Mutating a nanobody against ThiS

The target is the bacterial thiamine biosynthesis protein ThiS.

Target sequence: MNELSIVLNGESFKLNKQVSITELFKVLDLSSKFMAVEINDEIIFRSSWDSYLINENDKVELVRAIGGG

Starting nanobody, numbered sequentially: QVQLQESGGGLVQPGGSLRLSCAASGRTSSIIGMSWFRQAPGKEREFVATAEWSDDSTFYADSVQGRFTVSRDNAKNTVYLQMNSLKPEDTAVYYCAIGVRLSSGRQKTYWGQGTQVTVSS

In silico complex, binder last:
Amino acid sequence: MNELSIVLNGESFKLNKQVSITELFKVLDLSSKFMAVEINDEIIFRSSWDSYLINENDKVELVRAIGGG
Amino acid sequence: QVQLQESGGGLVQPGGSLRLSCAASGRTSSIIGMSWFRQAPGKEREFVATAEWSDDSTFYADSVQGRFTVSRDNAKNTVYLQMNSLKPEDTAVYYCAIGVRLSSGRQKTYWGQGTQVTVSS
């Protein structure tokens, strides 16, 4: 059983398994093209996304550009 | 420890250009990358651009793509944000952030104090 809970953009979120940041975007069905990622108040750069495993209780912030539409 | 100093902000008319600088000092031997963010009054901070040290790739927010360019000066530990075709919507405090890898293997982010950009006629 590898379920874990995180805080995603300020809200509790459950994952049914441990995932990398890259896999998180797939779980959420979100494009990462215009986003930055902060985990526990640190920016995690794209070069680390494939290998960075998200842990229980991580505070995950997906920071997007708020464009005109 | 790393300290960042942004500069280059100011008042400019719509359609104008500015070049922001972010100079890093201190323990900069293991830079992972550098990003620009911005925050307008009453709004959430938003991503603007990032530069990755590993492969020199750059990434931009949709709202600035084609107008803003990130570049770096390898000798000075300095990153620039060239902002062209500025619009009133670009008005914000611009922050740079640098990521470094510590000897422990952990990543650490340092933030600058911000520089104001105002686009108004």
């Amino acid at each position: 059983m590898n379920e874990l809970s995180i805080v995603l953009n300020g809200e509790s979120f459950k994952l049914n398994k441990q995932v990398s940041i890259t896999e998180l975007f797939k779980v959420l069905d979100l494009s990462s093209k215009f986003m930055a990622v902060e985990i526990n108040d640190e920016i995690i750069f794209r070069s680390s996304w494939d290998s960075y495993l998200i842990n229980e209780n991580d505070k995950v912030e997906l920071v997007r550009a708020i464009g005109g539409g | 420890q790393v300290q960042l100093q942004e500069s280059g902000g100011g008042l400019v008319q719509p359609g104008g250009s500015l070049r922001l600088s972010c100079a890093a000092s201190g323990r900069t031997s293991s830079i992972i990358g550098m990003s620009w963010f911005r925050q307008a009054p009453g709004k959430e901070r938003e991503f603007v651009a990032t530069a990755e040290w590993s492969d020199d790739s750059t990434f931009y927010a949709d709202s600035v793509q084609g107008r803003f360019t990130v570049s770096r000066d390898n000798a000075k530990n300095t990153v620039y944000l060239q902002m062209n075709s500025l619009k009133p919507e670009d008005t914000a405090v611009y922050y740079c952030a640098i990521g470094v890898r510590l000897s422990s293997g952990r990543q650490k982010t340092y933030w600058g104090q911000g520089t104001q950009v105002t686009v108004s006629s």

All structures and outcomes here are computed predictions, not experimental measurements.

Step 1 is I32->L + E52->D. In CDR1, I32 packs on target F45. In CDR2, E52 lies against target F45 and R46 and hydrogen-bonds to S47 and the R46 backbone. Scoring the pair suggests better binding, and it becomes the running best. Both new residues pack on F45, and D52 keeps the backbone bond but loses the other contacts. The pose shifts: binder F37 trades target A36 and V63 for D41 and E42, binder F47 gains target I43, and binder R45 loses its salt bridge to target E38. The shorter acid and reshaped hydrophobe may seat the binder better, but their effects cannot be separated.

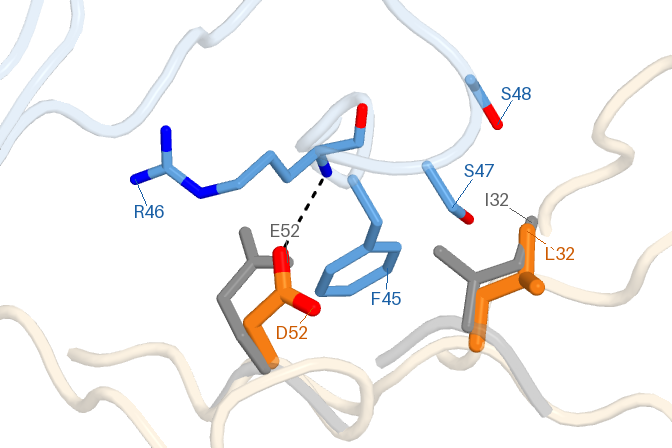
E52->D and I32->L near target F45, R46, S47 and S48, with old side chains gray, new ones orange and target residues blue. These views use one predicted model apiece and draw its polar contacts as dashes; a bond that most other predictions lack is treated as absent in the text.

Step 2 is S35->V + Q107->L. S35 in CDR1 grazes target I43, while Q107 in CDR3 hydrogen-bonds to target S48 and the backbone of I43 and F45. Once these are introduced, the predicted interaction weakens sharply. In a different pose, V35 packs on I43 and L107 only brushes target E42. Leucine's side chain cannot form the amide's hydrogen bonds, a likely cost, though V35 may contribute.

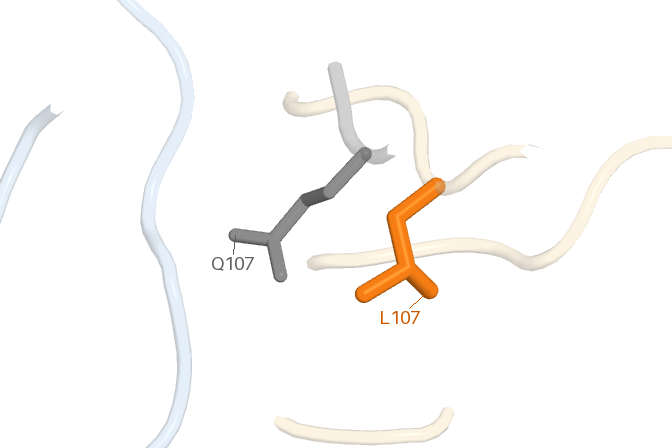
Close-up of Q107->L, with no target residue near enough to draw.

Step 3 is L32->N + S35->D. L32 rests on target F45, and S35 sits at the edge of target I43. Against the target, these make for a much worse predicted binder. No reliable pose emerges. An amide beside an aromatic ring and a charge beside isoleucine both seem poor matches for this nonpolar patch.

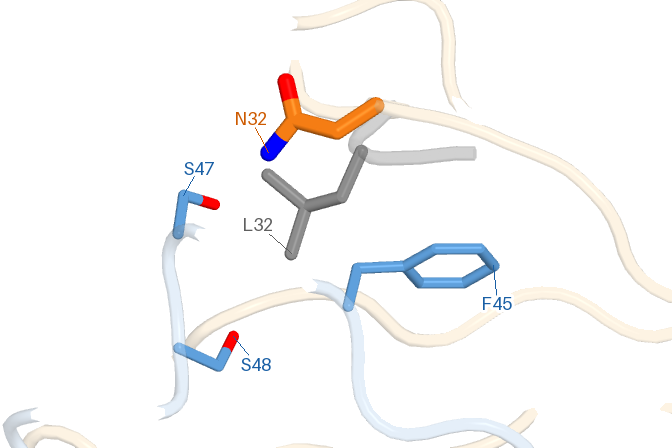
L32->N overlaid on the earlier pose, near target F45, S47 and S48.

Step 4 is L32->F + G33->V, both in CDR1, where L32 packs on target F45 and G33 just reaches it. The pair appears highly detrimental to predicted binding. The model cannot place the binder with confidence. Both mutations add bulk, so crowding at F45 is plausible even though the chemistry stays nonpolar.

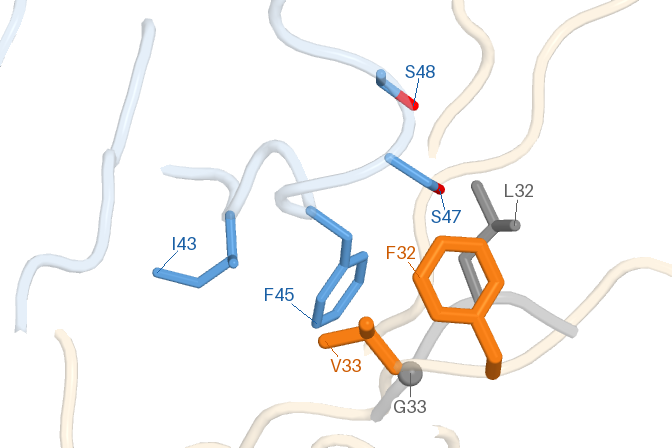
L32->F and G33->V overlaid on the earlier pose, near target I43, F45, S47 and S48.

Step 5 is D52->E + Q107->Y. D52 contacts target F45 and the R46 backbone, and Q107 bonds to target I43, F45 and S48. With these in place, the target is predicted to be engaged far worse than by the running best. E52 keeps the aspartate's contacts and adds packing on R46, while Y107 lies against target I44 and S48 without the hydrogen bonds. The pose shifts, and binder F37 and F47 lose the contacts gained in step 1. Packing seems a poor substitute for the glutamine's bonds, although E52 may share the blame.

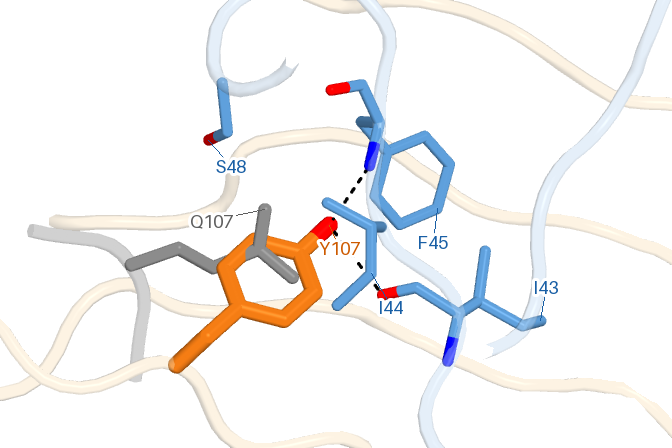
Q107->Y near target I43, I44, F45 and S48.

Step 6 is S54->R, at a CDR2 serine that lightly touches target R46. Scoring it suggests much poorer binding. R54 packs on target S47, but binder D55 loses its salt bridge to R46, binder R101 its bond to the S47 backbone, and binder F37 its contact with target E42. A long cation next to the target's arginine may disturb this polar cluster.

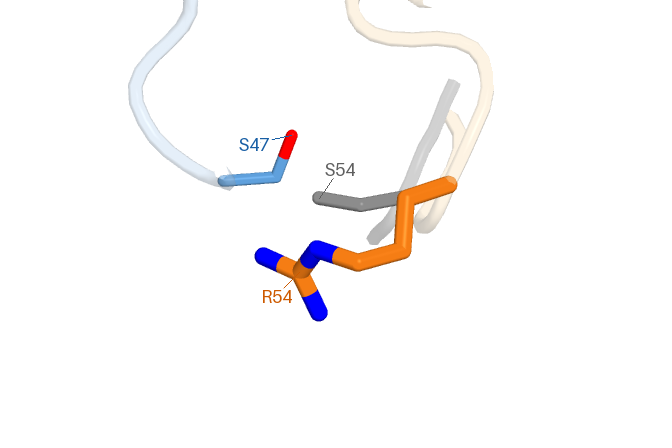
S54->R beside target S47.

Step 7 is S35->Y, replacing the serine that skims target I43. Once it is introduced, the modelled interaction weakens greatly. No dependable pose is found. With only one mutation involved, the likely explanation is that a large ring does not fit here.

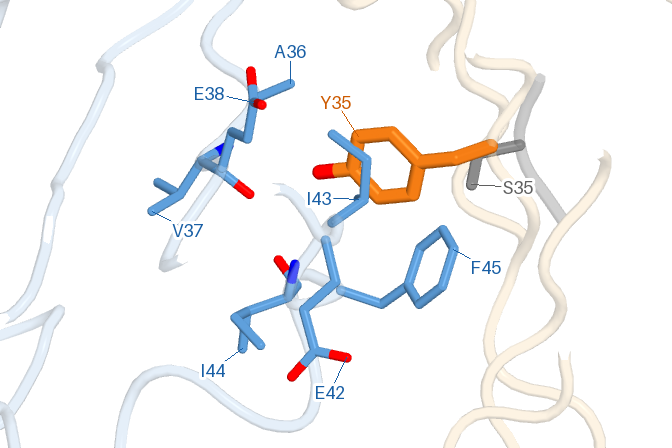
S35->Y overlaid on the earlier pose, near target A36, E38, E42, I43 and F45.

Step 8 is S54->E + G99->L. S54 grazes target R46, and G99 in CDR3 grazes target F45. Against the target, the pair makes for a far worse binder in the prediction. The pose is uncertain. Glutamate could in principle pair with R46, but either its length or a leucine crowding F45 may outweigh that.

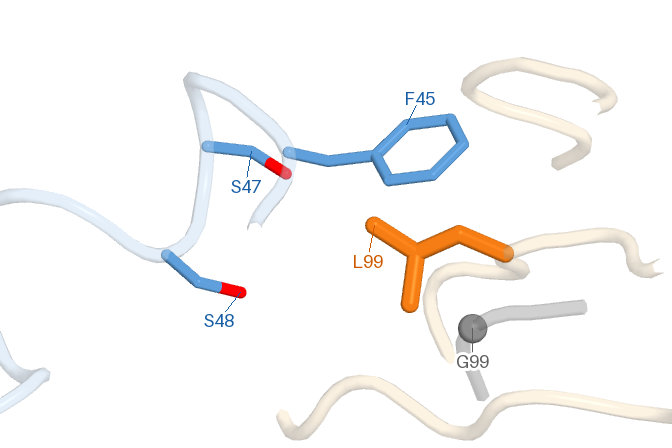
G99->L near target F45, S47 and S48.

Step 9 is G33->I + F59->W. G33 borders target F45, and F59 in CDR2 packs on target F34, M35, A36 and A65. These appear strongly detrimental to computed binding. The binder has no settled placement. Both sites may lack room for a larger side chain, though neither is tested alone.

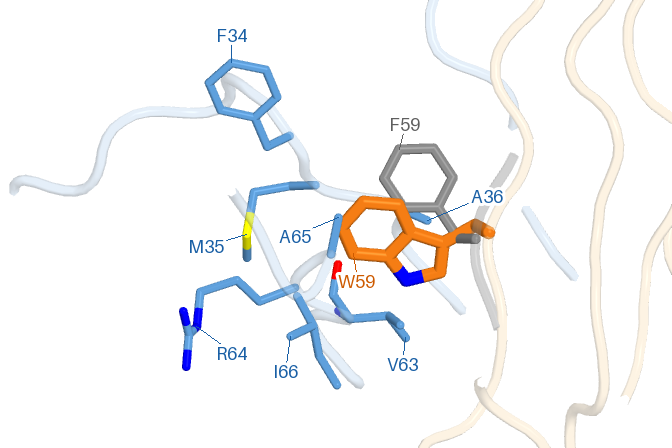
F59->W overlaid on the earlier pose, near target F34, M35, A36, V63 and A65.

Step 10 is S54->I + Q107->E. S54 lies at the fringe of target R46, and Q107 bonds to target S48 and the nearby backbone. With these in place, predicted engagement falls far below that of the running best. No trustworthy pose results. Glutamate has glutamine's shape but cannot donate hydrogen bonds to backbone carbonyls, which may matter, as may the bulk of I54.

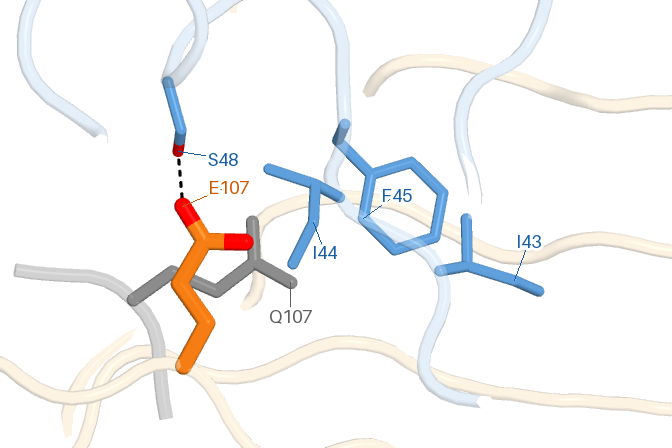
Q107->E near target I43, I44, F45 and S48.

Step 11 is G105->R + Q107->N, both in CDR3. G105 brushes target S51, and Q107 holds its bonds to target I43, F45 and S48. Scoring the pair suggests far poorer binding. The model settles on no clear pose. Asparagine keeps the amide but may be too short, and replacing glycine could constrain the loop.

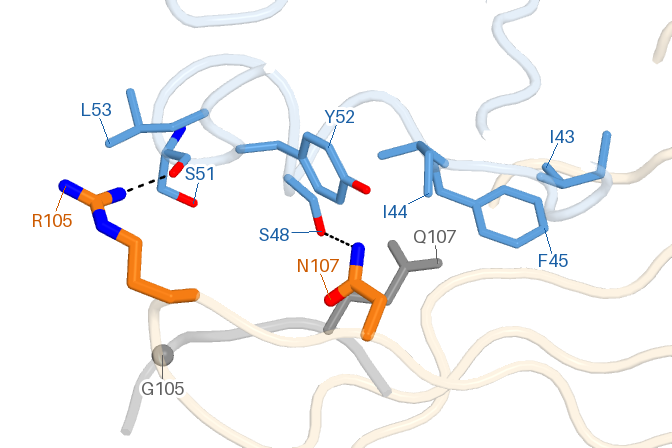
Q107->N and G105->R near target I43, F45, S48 and S51.

Step 12 is I98->S, at a CDR3 position with no steady target contact. Once it is introduced, the predicted interaction strengthens, and S98 joins the running best. The serine makes no lasting contact either, so contacts do not explain the gain. An indirect effect on loop shape is possible.

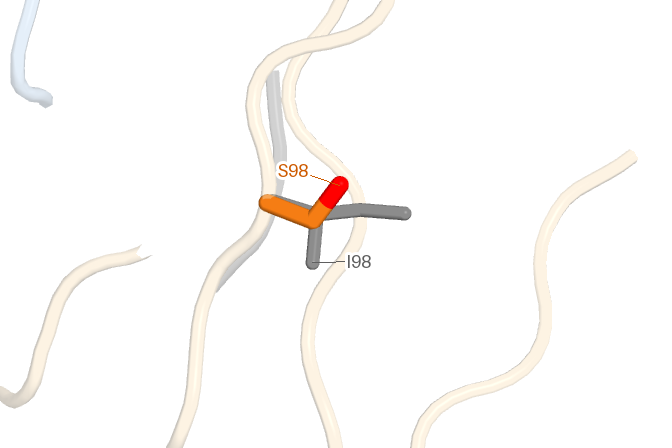
Close-up of I98->S, with no target residue near enough to draw.

Step 13 is S54->W + S57->W in CDR2. S54 just meets target R46, and S57 has no consistent contact. Against the target, these make for a much worse modelled binder. W54 brushes target S47 and W57 packs on target F34 and R46. Binder S35 and R106 also gain contacts, but binder F37, F47 and T50 lose target D41, V63 and I43, respectively. The large rings may pry the binder away from those residues.

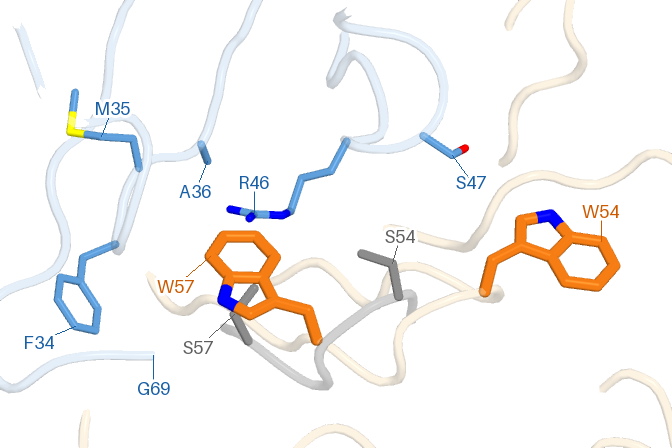
S57->W and S54->W near target F34, M35, A36, R46 and S47.

Step 14 is G33->L + D52->E. G33 barely reaches target F45, while D52 packs on it and bonds to the target R46 backbone. The pair appears very detrimental to predicted binding. No convincing pose forms. Every replacement of G33 tried so far fares badly, consistent with tight space, but each comes with a second mutation.

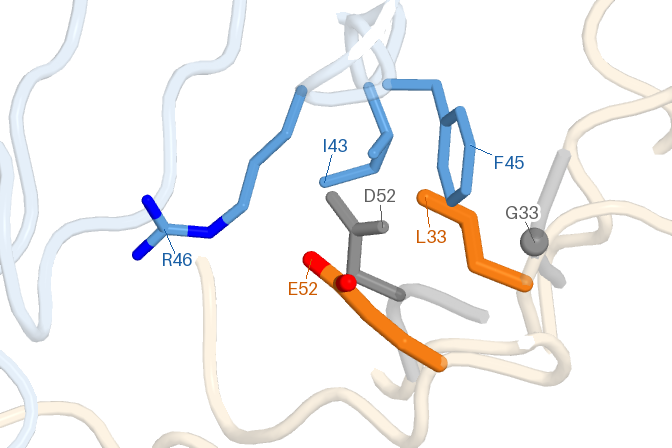
D52->E and G33->L near target I43, F45 and R46.

Step 15 is T58->M + G105->I. T58 in CDR2 grazes target G69, and G105 grazes target S51. With these in place, the target is predicted to be engaged worse than by the running best. M58 has no steady contact and I105 still only skims S51. The added nonpolar surface seems to find no partner, but the contacts say little about the decline.

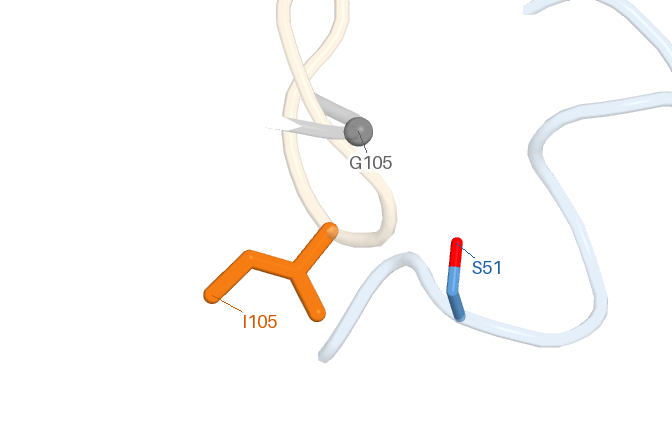
G105->I beside target S51.

Step 16 is S54->R again, now alongside S98, with the serine still brushing target R46. Scoring it suggests poorer binding, by a smaller margin than in step 6. R54 has no stable target contact. Repulsion from R46 is possible, but acidic and nonpolar replacements also lose in their pairs, so size may be the common problem.

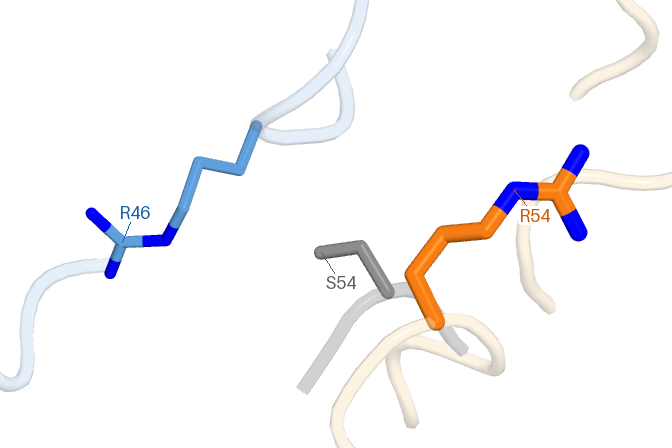
S54->R beside target R46.

Step 17 is F59->V + L102->T. F59 packs on target F34, M35, A36 and A65, while L102 in CDR3 has no regular contact. Once these are introduced, the computed interaction strengthens, and both enter the running best. V59 packs on target A36 and V63, binder Q65 gains target I66, and T102 stays clear of the target. A compact hydrophobe may fit these strands more closely, though trading a leucine for a polar residue could also help.

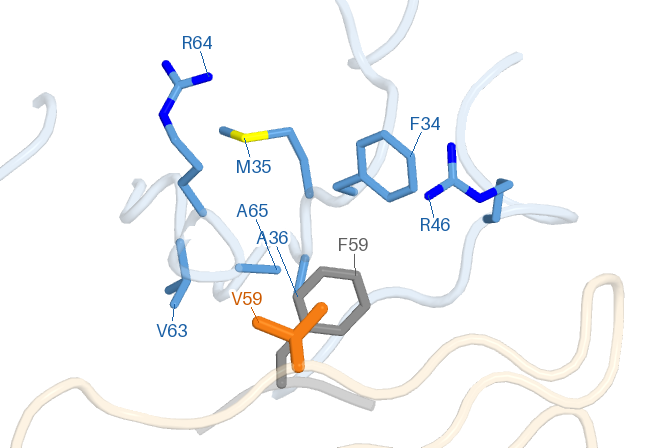
F59->V near target F34, M35, A36, V63 and A65.

Step 18 is A51->I, at a CDR2 alanine in marginal contact with target F45. Against the target, it makes for an essentially unchanged predicted binder and is not carried forward. I51 still only grazes F45, and binder F37 gains target E38. The extra bulk probably points away from the interface.

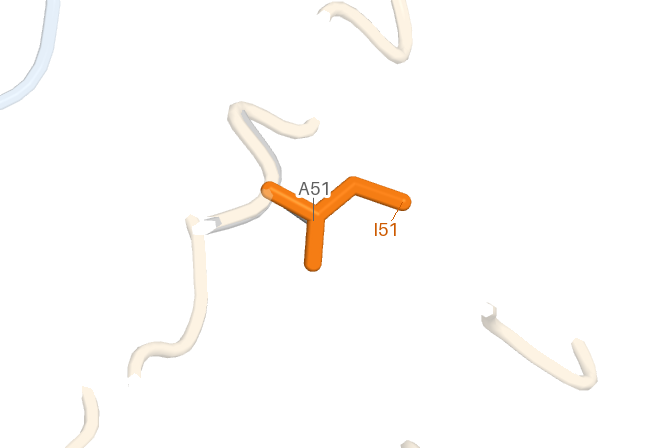
Close-up of A51->I, with no target residue near enough to draw.

The best design overall comes from step 17 and carries I32->L + E52->D + F59->V + I98->S + L102->T. Its interface is confidently modelled, and it is predicted to bind far better than the start.

Final sequence: QVQLQESGGGLVQPGGSLRLSCAASGRTSSILGMSWFRQAPGKEREFVATADWSDDSTVYADSVQGRFTVSRDNAKNTVYLQMNSLKPEDTAVYYCASGVRTSSGRQKTYWGQGTQVTVSS

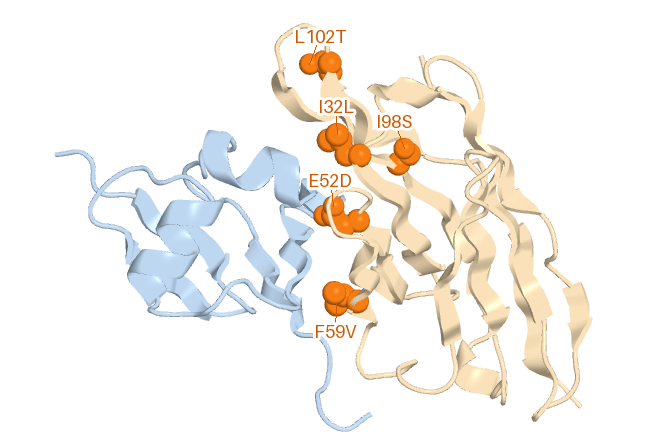
The final complex, with the target pale blue, the binder pale orange and mutated side chains as orange spheres.

The predictions favor a binder that covers the target's strand from E42 to F45 with well-fitted nonpolar groups: L32 on target F45, and F37, F47 and T50 on target I43. Beside them, a compact V59 meets target A36 and V63, while binder D62 and Q65 rest on target I66.

Around this patch, the predictions favor polar side chains of the right reach. Binder D52 bonds to the target R46 backbone, D55 pairs with the charge of R46, R101 bonds to target S47 and S48, and T109 to target E42. Glutamine at binder position 107 bonds to target S48 and the I43 and F45 backbone, and every variant replacing it fares far worse, though always with a second mutation.

The predictions disfavor added bulk at binder S35 and S54, where single mutations show a cost, and, less certainly, at G33, G99 and G105. Small polar residues at binder positions 98 and 102 accompany gains without touching the target, whereas large side chains that add new contacts tend to cost existing ones.